Researcher: How does a nanobody grip a helical surface where small alanines and greasy side chains lie among charged arginines? The target is a transcriptional repressor smtB homolog from Actinomycetota.

Target sequence: MSVAADPWSALADPTRRTVFARVAAGPCSVTEIARDLPVSRPAVSQHLRVLLDAQLVDVRKQGRERVYRPRPDGLAAMRRELEGYWTQTLTTFKHLAERAYAEEGNPPS

Starting nanobody: QVQLQESGGGLVQAGGSLRLSCAASGSTENIFTMGWYRQAPGKQREFVAISLFGIKVYAGSVKGRFTISRDNAKNTVYLQMNSLEPEDTAVYYCNVLDDEGHYWGQGTQVTVSA

In silico complex, binder last:
Amino acid sequence: MSVAADPWSALADPTRRTVFARVAAGPCSVTEIARDLPVSRPAVSQHLRVLLDAQLVDVRKQGRERVYRPRPDGLAAMRRELEGYWTQTLTTFKHLAERAYAEEGNPPS
Amino acid sequence: QVQLQESGGGLVQAGGSLRLSCAASGSTENIFTMGWYRQAPGKQREFVAISLFGIKVYAGSVKGRFTISRDNAKNTVYLQMNSLEPEDTAVYYCNVLDDEGHYWGQGTQVTVSA
Repeated sequence: MSVAADPWSALADPTRRTVFARVAAGPCSVTEIARDLPVSRPAVSQHLRVLLDAQLVDVRKQGRERVYRPRPDGLAAMRRELEGYWTQTLTTFKHLAERAYAEEGNPPS
Repeated sequence: QVQLQESGGGLVQAGGSLRLSCAASGSTENIFTMGWYRQAPGKQREFVAISLFGIKVYAGSVKGRFTISRDNAKNTVYLQMNSLEPEDTAVYYCNVLDDEGHYWGQGTQVTVSA
């Protein structure tokens, strides 16, 4: 059991990514997800359990149904990590492009 | 606060194609998902397609016929609808998820005649 289950590991499974994207589209039940996706009801439940443990979704009882919804703080944290990573990557790419330009006989400036 | 503007709806014969657009404006820097729902008269609003981190998910009824795409530079999502059937007749709604929740457009009518 992991209190801070890695959301990136939770989204490694392609089917689980589609279940998560469906929940991110709007609050929904297991029944609605299984109707909308080519994924069996038991599989949807298993994927949702993993997403819940990774704190990517919440569940609340609404009447007789369990309704799943995305956790915005979980998505925001993932986005912040990606943004930091892409900033470093873009900086490296910019430096490589500047070096290639200089090697073609253009003075660096 | 996100404002959504849909366009591209209209009347088309069965077998035809339409391309819907939805431009997001306002506080768009925290948008996670952009997607499409539809609602036929007398029916509940149903999921059509969504884009999240490049992941594209479609409802089974439209998979293979509809294609979602997203231009992050323009904060615009598109829905290319091919091989349209009368059952696709509905008001199509753009939907966006950001840090504060879901935002909905006012919808654009798509009518597919036999």

Modeller: It has to cover the nonpolar patches while leaving polar groups with partners or water. The structures here, and every gain, loss or tie in binding, are computed rather than measured. Numbering runs sequentially along each chain, not by an antibody scheme.

At the start, the binder's CDR1 meets target L75, A76 and R79. CDR2 lies along the target helix from R17 to A25 and also reaches L82. Framework Y37 and F47 meet target R22 and A25, while CDR3 touches A24, A25 and P70. Each variant is compared with its parent, the best design so far.

Researcher: Does the V57T, L97F variant retain less affinity than the parent?

Modeller: Yes, it is predicted to retain less. In the parent, CDR2's V57 rests on target T18 and CDR3's L97 on target A24 and P70. Threonine adds polarity and phenylalanine adds bulk, but the variant has no reliable pose to show which matters.

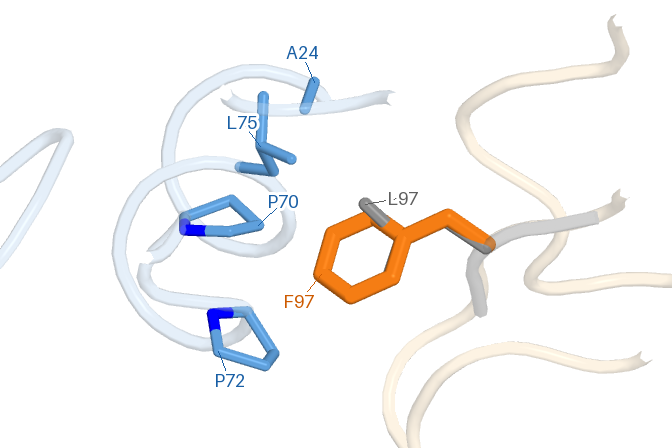
L97F near target A24 and P70, with the old side chain gray, the new one orange and the target's residues blue. Here and below, any dashes link polar atoms that lie close in one sampled model; the discussion ignores those that don't recur across predictions.

Researcher: With F32Y, would you call the result a stronger or weaker binder?

Modeller: Neither; it is predicted to be comparable. This CDR1 ring still lies against target L75, A76 and R79, and now hydrogen-bonds to R79 and the A76 backbone. Those bonds may only repay the cost of taking the hydroxyl out of water. The parent stays.

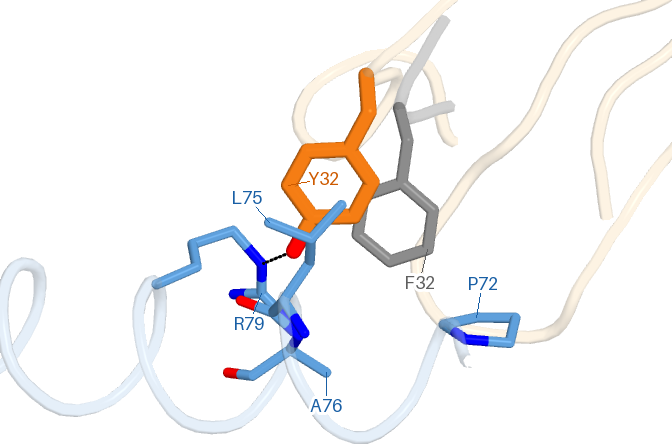
F32Y beside target L75, A76 and R79.

Researcher: Is F53Y with I55S favourable for binding?

Modeller: No, strongly unfavourable in the prediction. In the parent's CDR2, F53 contacts target L82 and I55 leans on R17. Both changes put hydroxyls into nonpolar contacts, a plausible cost, though the variant cannot be placed with confidence.

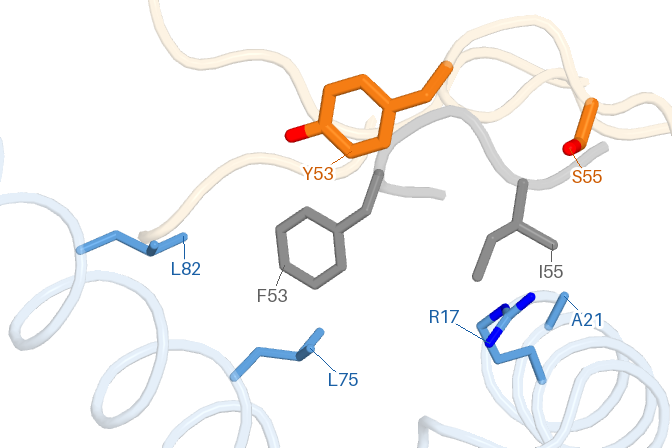
F53Y and I55S near target R17, L75 and L82.

Researcher: What's the binding verdict on I50M with L97F?

Modeller: Unfavourable: weaker predicted binding, with an uncertain pose. CDR2's I50 covers target A21 and A25, and methionine replaces its branched shape with a flexible chain. L97F has now appeared in two weaker variants, which makes it a suspect, but it never appears alone.

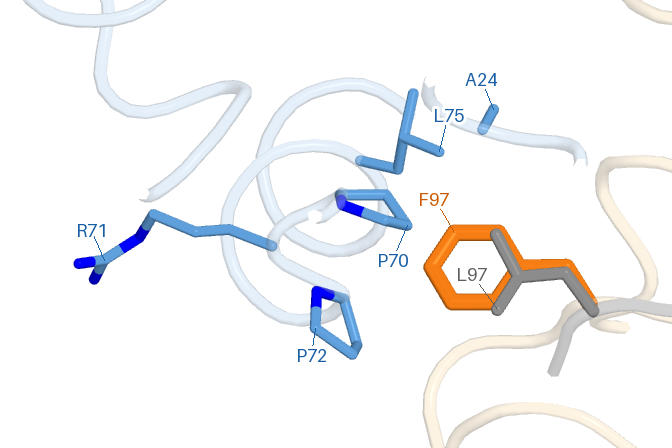
L97F near target A24, P70 and P72.

Researcher: Which better describes T33Y with D98L, a stronger binder than the parent or a weaker one?

Modeller: A weaker one, by prediction. CDR1's T33 only grazes target A24, and CDR3's D98 only grazes P72. Larger, more hydrophobic residues might have filled those gaps, but no dependable pose emerges, so the contacts leave the loss unexplained.

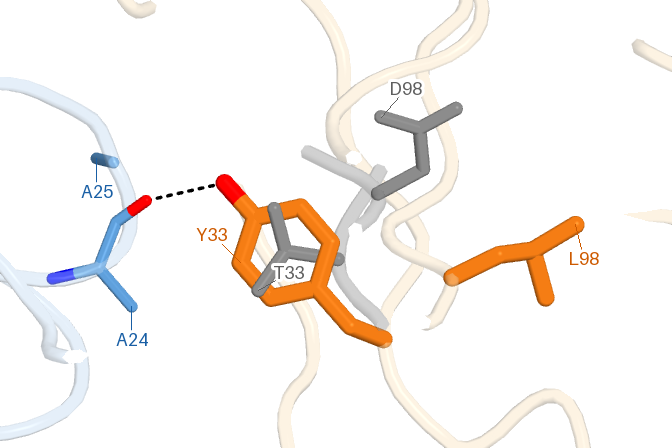
T33Y and D98L near target A24 and A25.

Researcher: Does the I50L, H102Y variant outperform the parent?

Modeller: Yes, it is predicted to outperform it, and becomes the parent. In CDR3, H102 touched only target A25, whereas tyrosine spreads over A25, G26, P27 and P70. A broad ring plausibly suits the exposed backbone and prolines at this helix end. L50, however, keeps target A21 and loses A25. The pose shifts, and binder Y37 moves its hydrogen bond from the A25 backbone to that of A21.

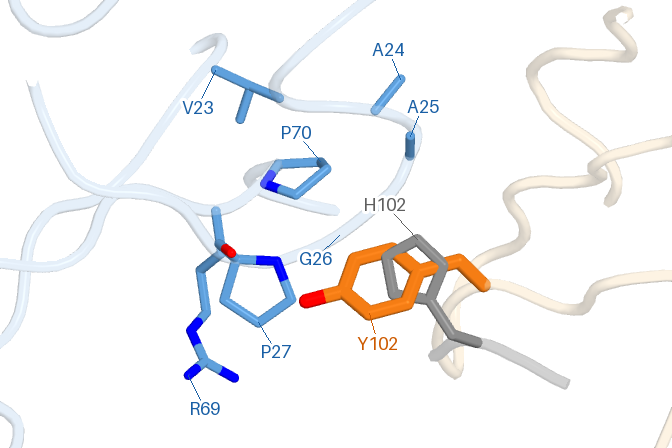
H102Y beside target A25, G26, P27 and P70.

Researcher: Does the N30Y, L50Y, F53Y variant retain less affinity than this parent?

Modeller: Yes, far less is predicted, and its placement is unresolved. Binder N30 was only brushing target R79, L50 sat on A21, and F53 nestled among W8, L75, M78 and R79. Tyrosine may crowd position 50 or bury an unpaired hydroxyl at 53.

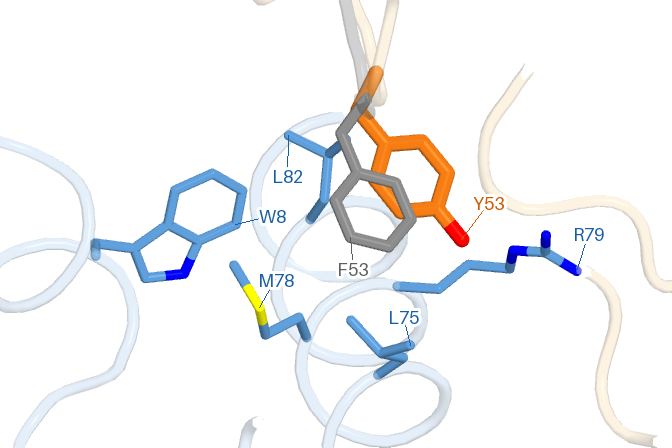
F53Y among target W8, L75, M78 and R79, with the variant laid onto the parent's pose.

Researcher: Would L50I give a stronger or weaker binder?

Modeller: Stronger, in the prediction, and it is carried forward. Leucine reached only target A21, while isoleucine covers A21, A24 and A25. The pose shifts, and binder Y37 regains its hydrogen bonds to target R22 and the A25 backbone. Branching close to the backbone seems to fit this alanine patch. The design now differs from the start only by H102Y, so that change earns credit of its own.

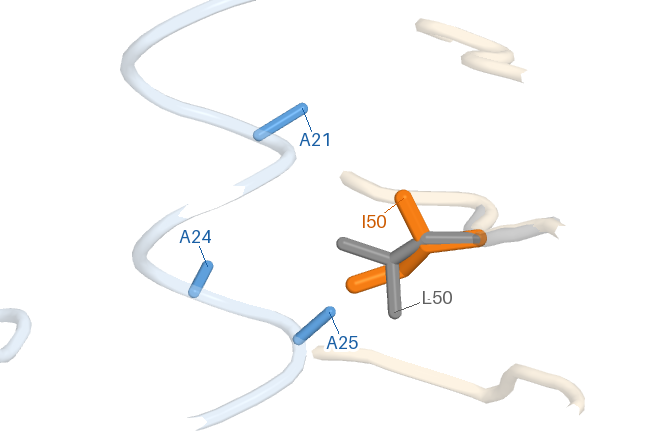
L50I against target A21, A24 and A25, with the old binder laid onto the new pose.

Researcher: Is the combination of L52T, K56L and Y58V favourable?

Modeller: Yes, it is predicted to be favourable, and all three CDR2 changes are kept. T52 holds target A21 but gives up F20. Position 56 has no lasting contact before or after, and 58 loses a faint touch on target D36 and L37. Elsewhere, binder T33 gains target A24 and F53 gains W8. The loop may sit better, but the changed residues' own contacts don't explain the gain.

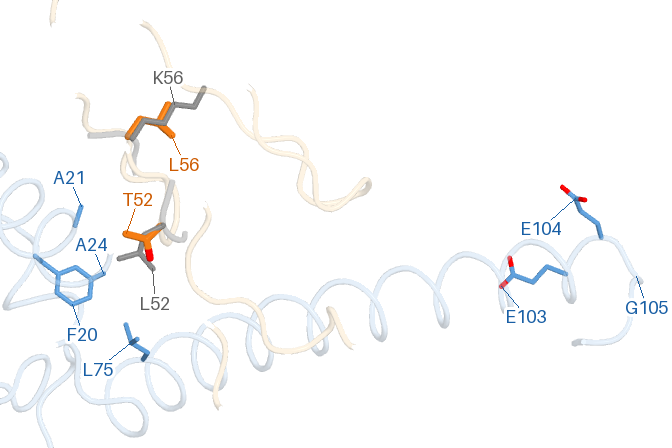
L52T and K56L, with target F20, A21 and A24 among the residues drawn.

Researcher: What's the verdict on E29Y with F32V?

Modeller: Unfavourable: much weaker predicted binding, without a trustworthy pose. Binder E29 hardly reached target R79, but F32 spanned L75, A76 and R79. Valine is probably too short to replace that ring, although losing a negative charge near the arginine could also contribute.

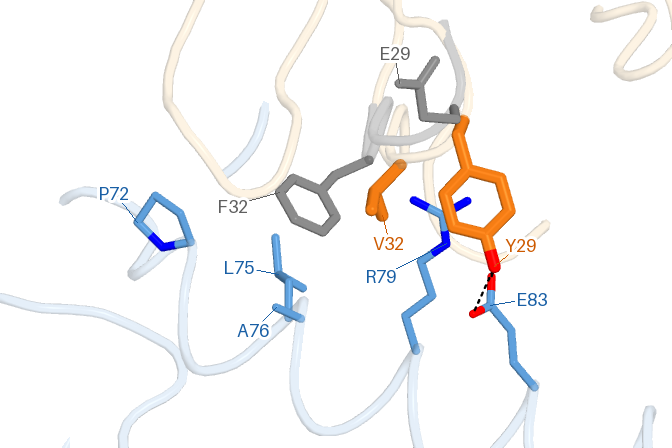
E29Y and F32V near target L75, A76 and R79.

Researcher: Which better describes G54P, D98T and Y102H together, stronger or weaker?

Modeller: Much weaker, as predicted, and the binding mode is uncertain. Binder G54 and D98 had no persistent contacts, though proline could distort CDR2 next to F53. Y102 covered target A25, G26 and P27 and hydrogen-bonded to the A24 and G26 backbones. Returning to histidine probably surrenders some of the earlier gain.

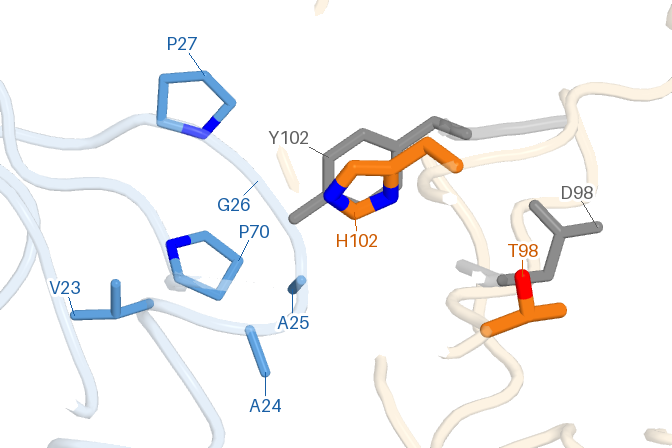
Y102H and D98T near target A24, A25, G26 and P27.

Researcher: Does the N30S, T52L variant outperform the parent?

Modeller: Yes, it does in the prediction, and takes over as parent. S30 keeps CDR1's backbone hydrogen bond to target R79 but lacks asparagine's side-chain bond. L52 recovers target F20 alongside A21. Restored hydrophobic contact is a reasonable explanation, though the two changes are not separated.

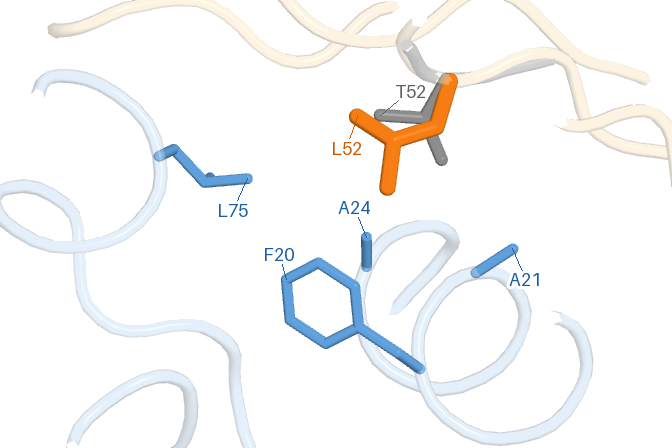
T52L beside target F20 and A21.

Researcher: Does the F53L, N95M variant retain less affinity than the parent?

Modeller: Yes, it is predicted to retain far less. Binder F53 reached target W8, L75, M78, R79 and L82, while leucine keeps only L82. In CDR3, M95 makes firmer contact with target A25 than asparagine did, but binder T33 loses A24. Underfilling the hydrophobic hollow around position 53 is the likeliest cost.

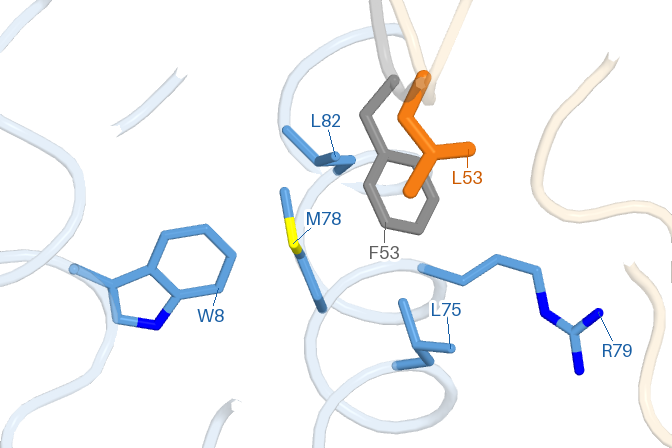
F53L among target W8, L75, M78, R79 and L82.

Researcher: With F32W and I55V, would you call the result stronger or weaker?

Modeller: Weaker, according to the prediction. W32 still meets target L75, A76 and R79, and V55 still meets R17, but binder F53 loses target W8. The larger ring may nudge its neighbour, or valine may support CDR2 less well. The contacts cannot decide between them.

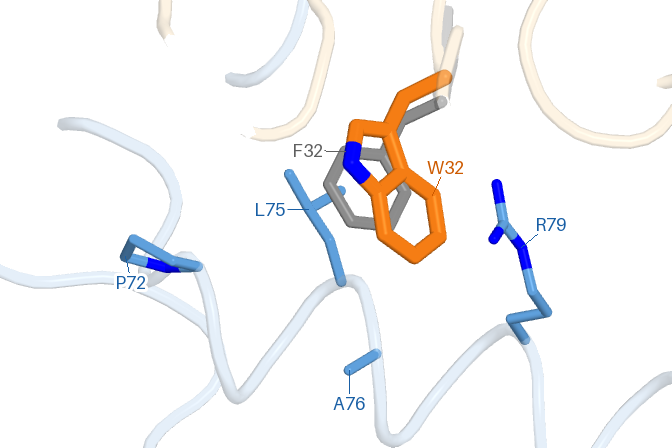
F32W beside target L75, A76 and R79.

Researcher: Is V58K with Y102L favourable?

Modeller: No, it is predicted to be very unfavourable. Binder position 58 merely trades a light touch on target L37 for one on D36. Y102 covered target A24 through P27 and hydrogen-bonded to the A24 backbone, whereas leucine only skims that stretch. Binder I50 and L97 pick up contacts, but T33 and F53 lose some, and Y37 loses its bond to the A25 backbone. Hydrophobicity alone seems insufficient at 102.

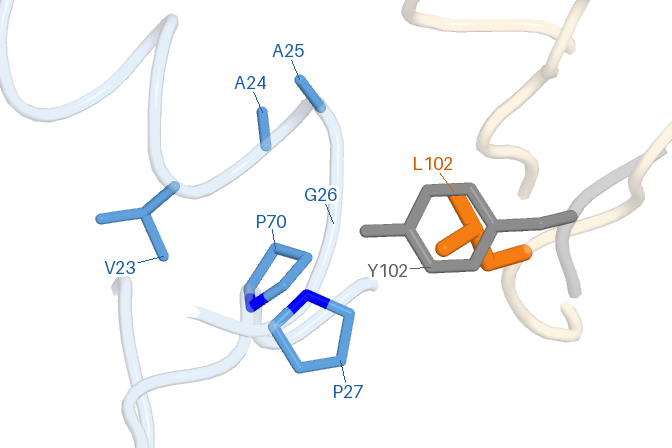
Y102L beside target A24, A25, G26 and P27.

Researcher: What's the verdict on F53W with N95R?

Modeller: Indifferent: no real change in predicted binding, so the parent stays. W53 keeps target L75, M78 and L82 but loses W8 and R79. R95 hydrogen-bonds to the target's A25 backbone, which asparagine scarcely approached, and binder Y37 gains a bond to the G26 backbone. Either tryptophan is an adequate filler or the new bonds offset a poorer fit.

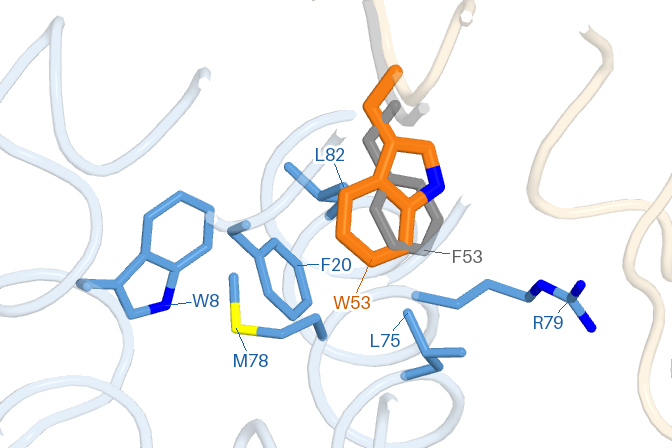
F53W among target W8, L75, M78, R79 and L82.

Researcher: Which better describes F53T with Y102T, stronger or weaker?

Modeller: Far weaker in the prediction, with no convincing pose. One ring filled the hollow by target W8 and M78, and the other covered A24 through P27. Small, polar threonine is unlikely to replace either surface.

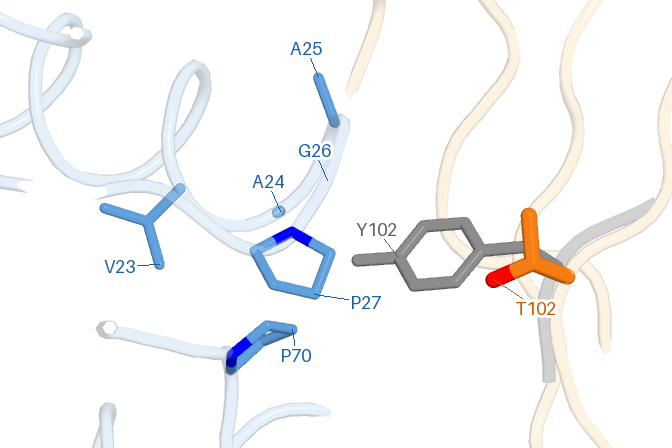
Y102T near target A24, A25, G26 and P27, with the variant laid onto the parent's pose.

Researcher: Does the S30Y, F53L, Y102T variant outperform the parent?

Modeller: No, it is predicted to underperform by a wide margin. Y30 leans on target R79 in place of serine's backbone hydrogen bond. L53 just brushes target M78, T102 makes no stable contact, and binder Y37 loses its bond to target R22. Losing both rings probably dominates.

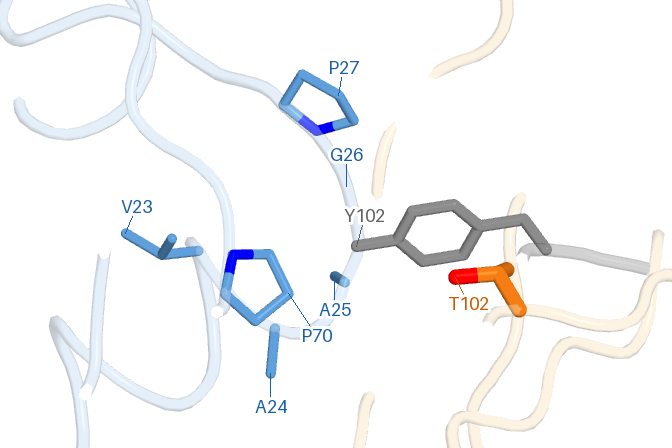
Y102T near target A24, A25, G26 and P27.

Researcher: Which design comes out best overall?

Modeller: The one carrying N30S, K56L, Y58V and H102Y, with I50 and L52 restored. It is predicted to bind far better than the start, with a confidently modelled interface.

Final nanobody: QVQLQESGGGLVQAGGSLRLSCAASGSTESIFTMGWYRQAPGKQREFVAISLFGILVVAGSVKGRFTISRDNAKNTVYLQMNSLEPEDTAVYYCNVLDDEGYYWGQGTQVTVSA

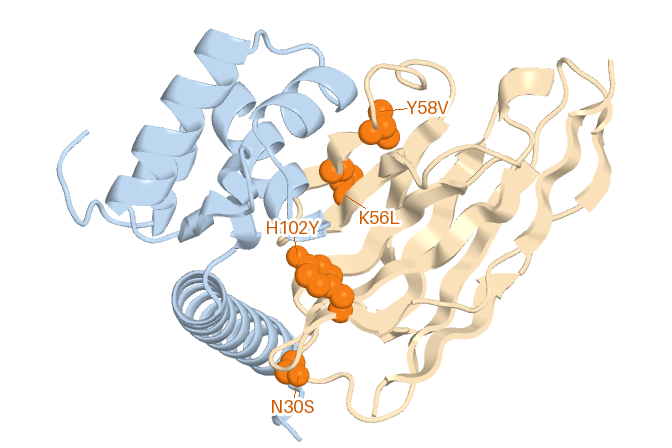
The final complex, with the target pale blue, the binder pale orange and side chains that differ from the start as orange spheres.

Researcher: What does this target want from a binder?

Modeller: The predictions favour aromatic rings at three binder positions. Y102 covers the target's helix end from A24 to P27 and hydrogen-bonds to its backbone. F53 fills the hollow formed by target W8, L75, M78, R79 and L82. F32 lies across target L75, A76 and R79, where tyrosine does about as well.

Between them, the predictions favour compact hydrophobic side chains: isoleucine over leucine at 50 for the alanine patch, and probably leucine at 52 for target F20 and A21. The binder also keeps I55 on target R17, V57 on T18, and framework F47 against R22, A25 and D36. Hydrogen bonds run from binder Y37 to target R22 and A25, and from the backbones of S30 and G60 to target R79 and D36, respectively.

They argue against shrinking any of the three rings, and against tyrosine at 53 or phenylalanine at 97, although those changes always came with others. Extra hydrogen bonds alone do not guarantee a predicted gain; close coverage of the nonpolar surface appears to matter more.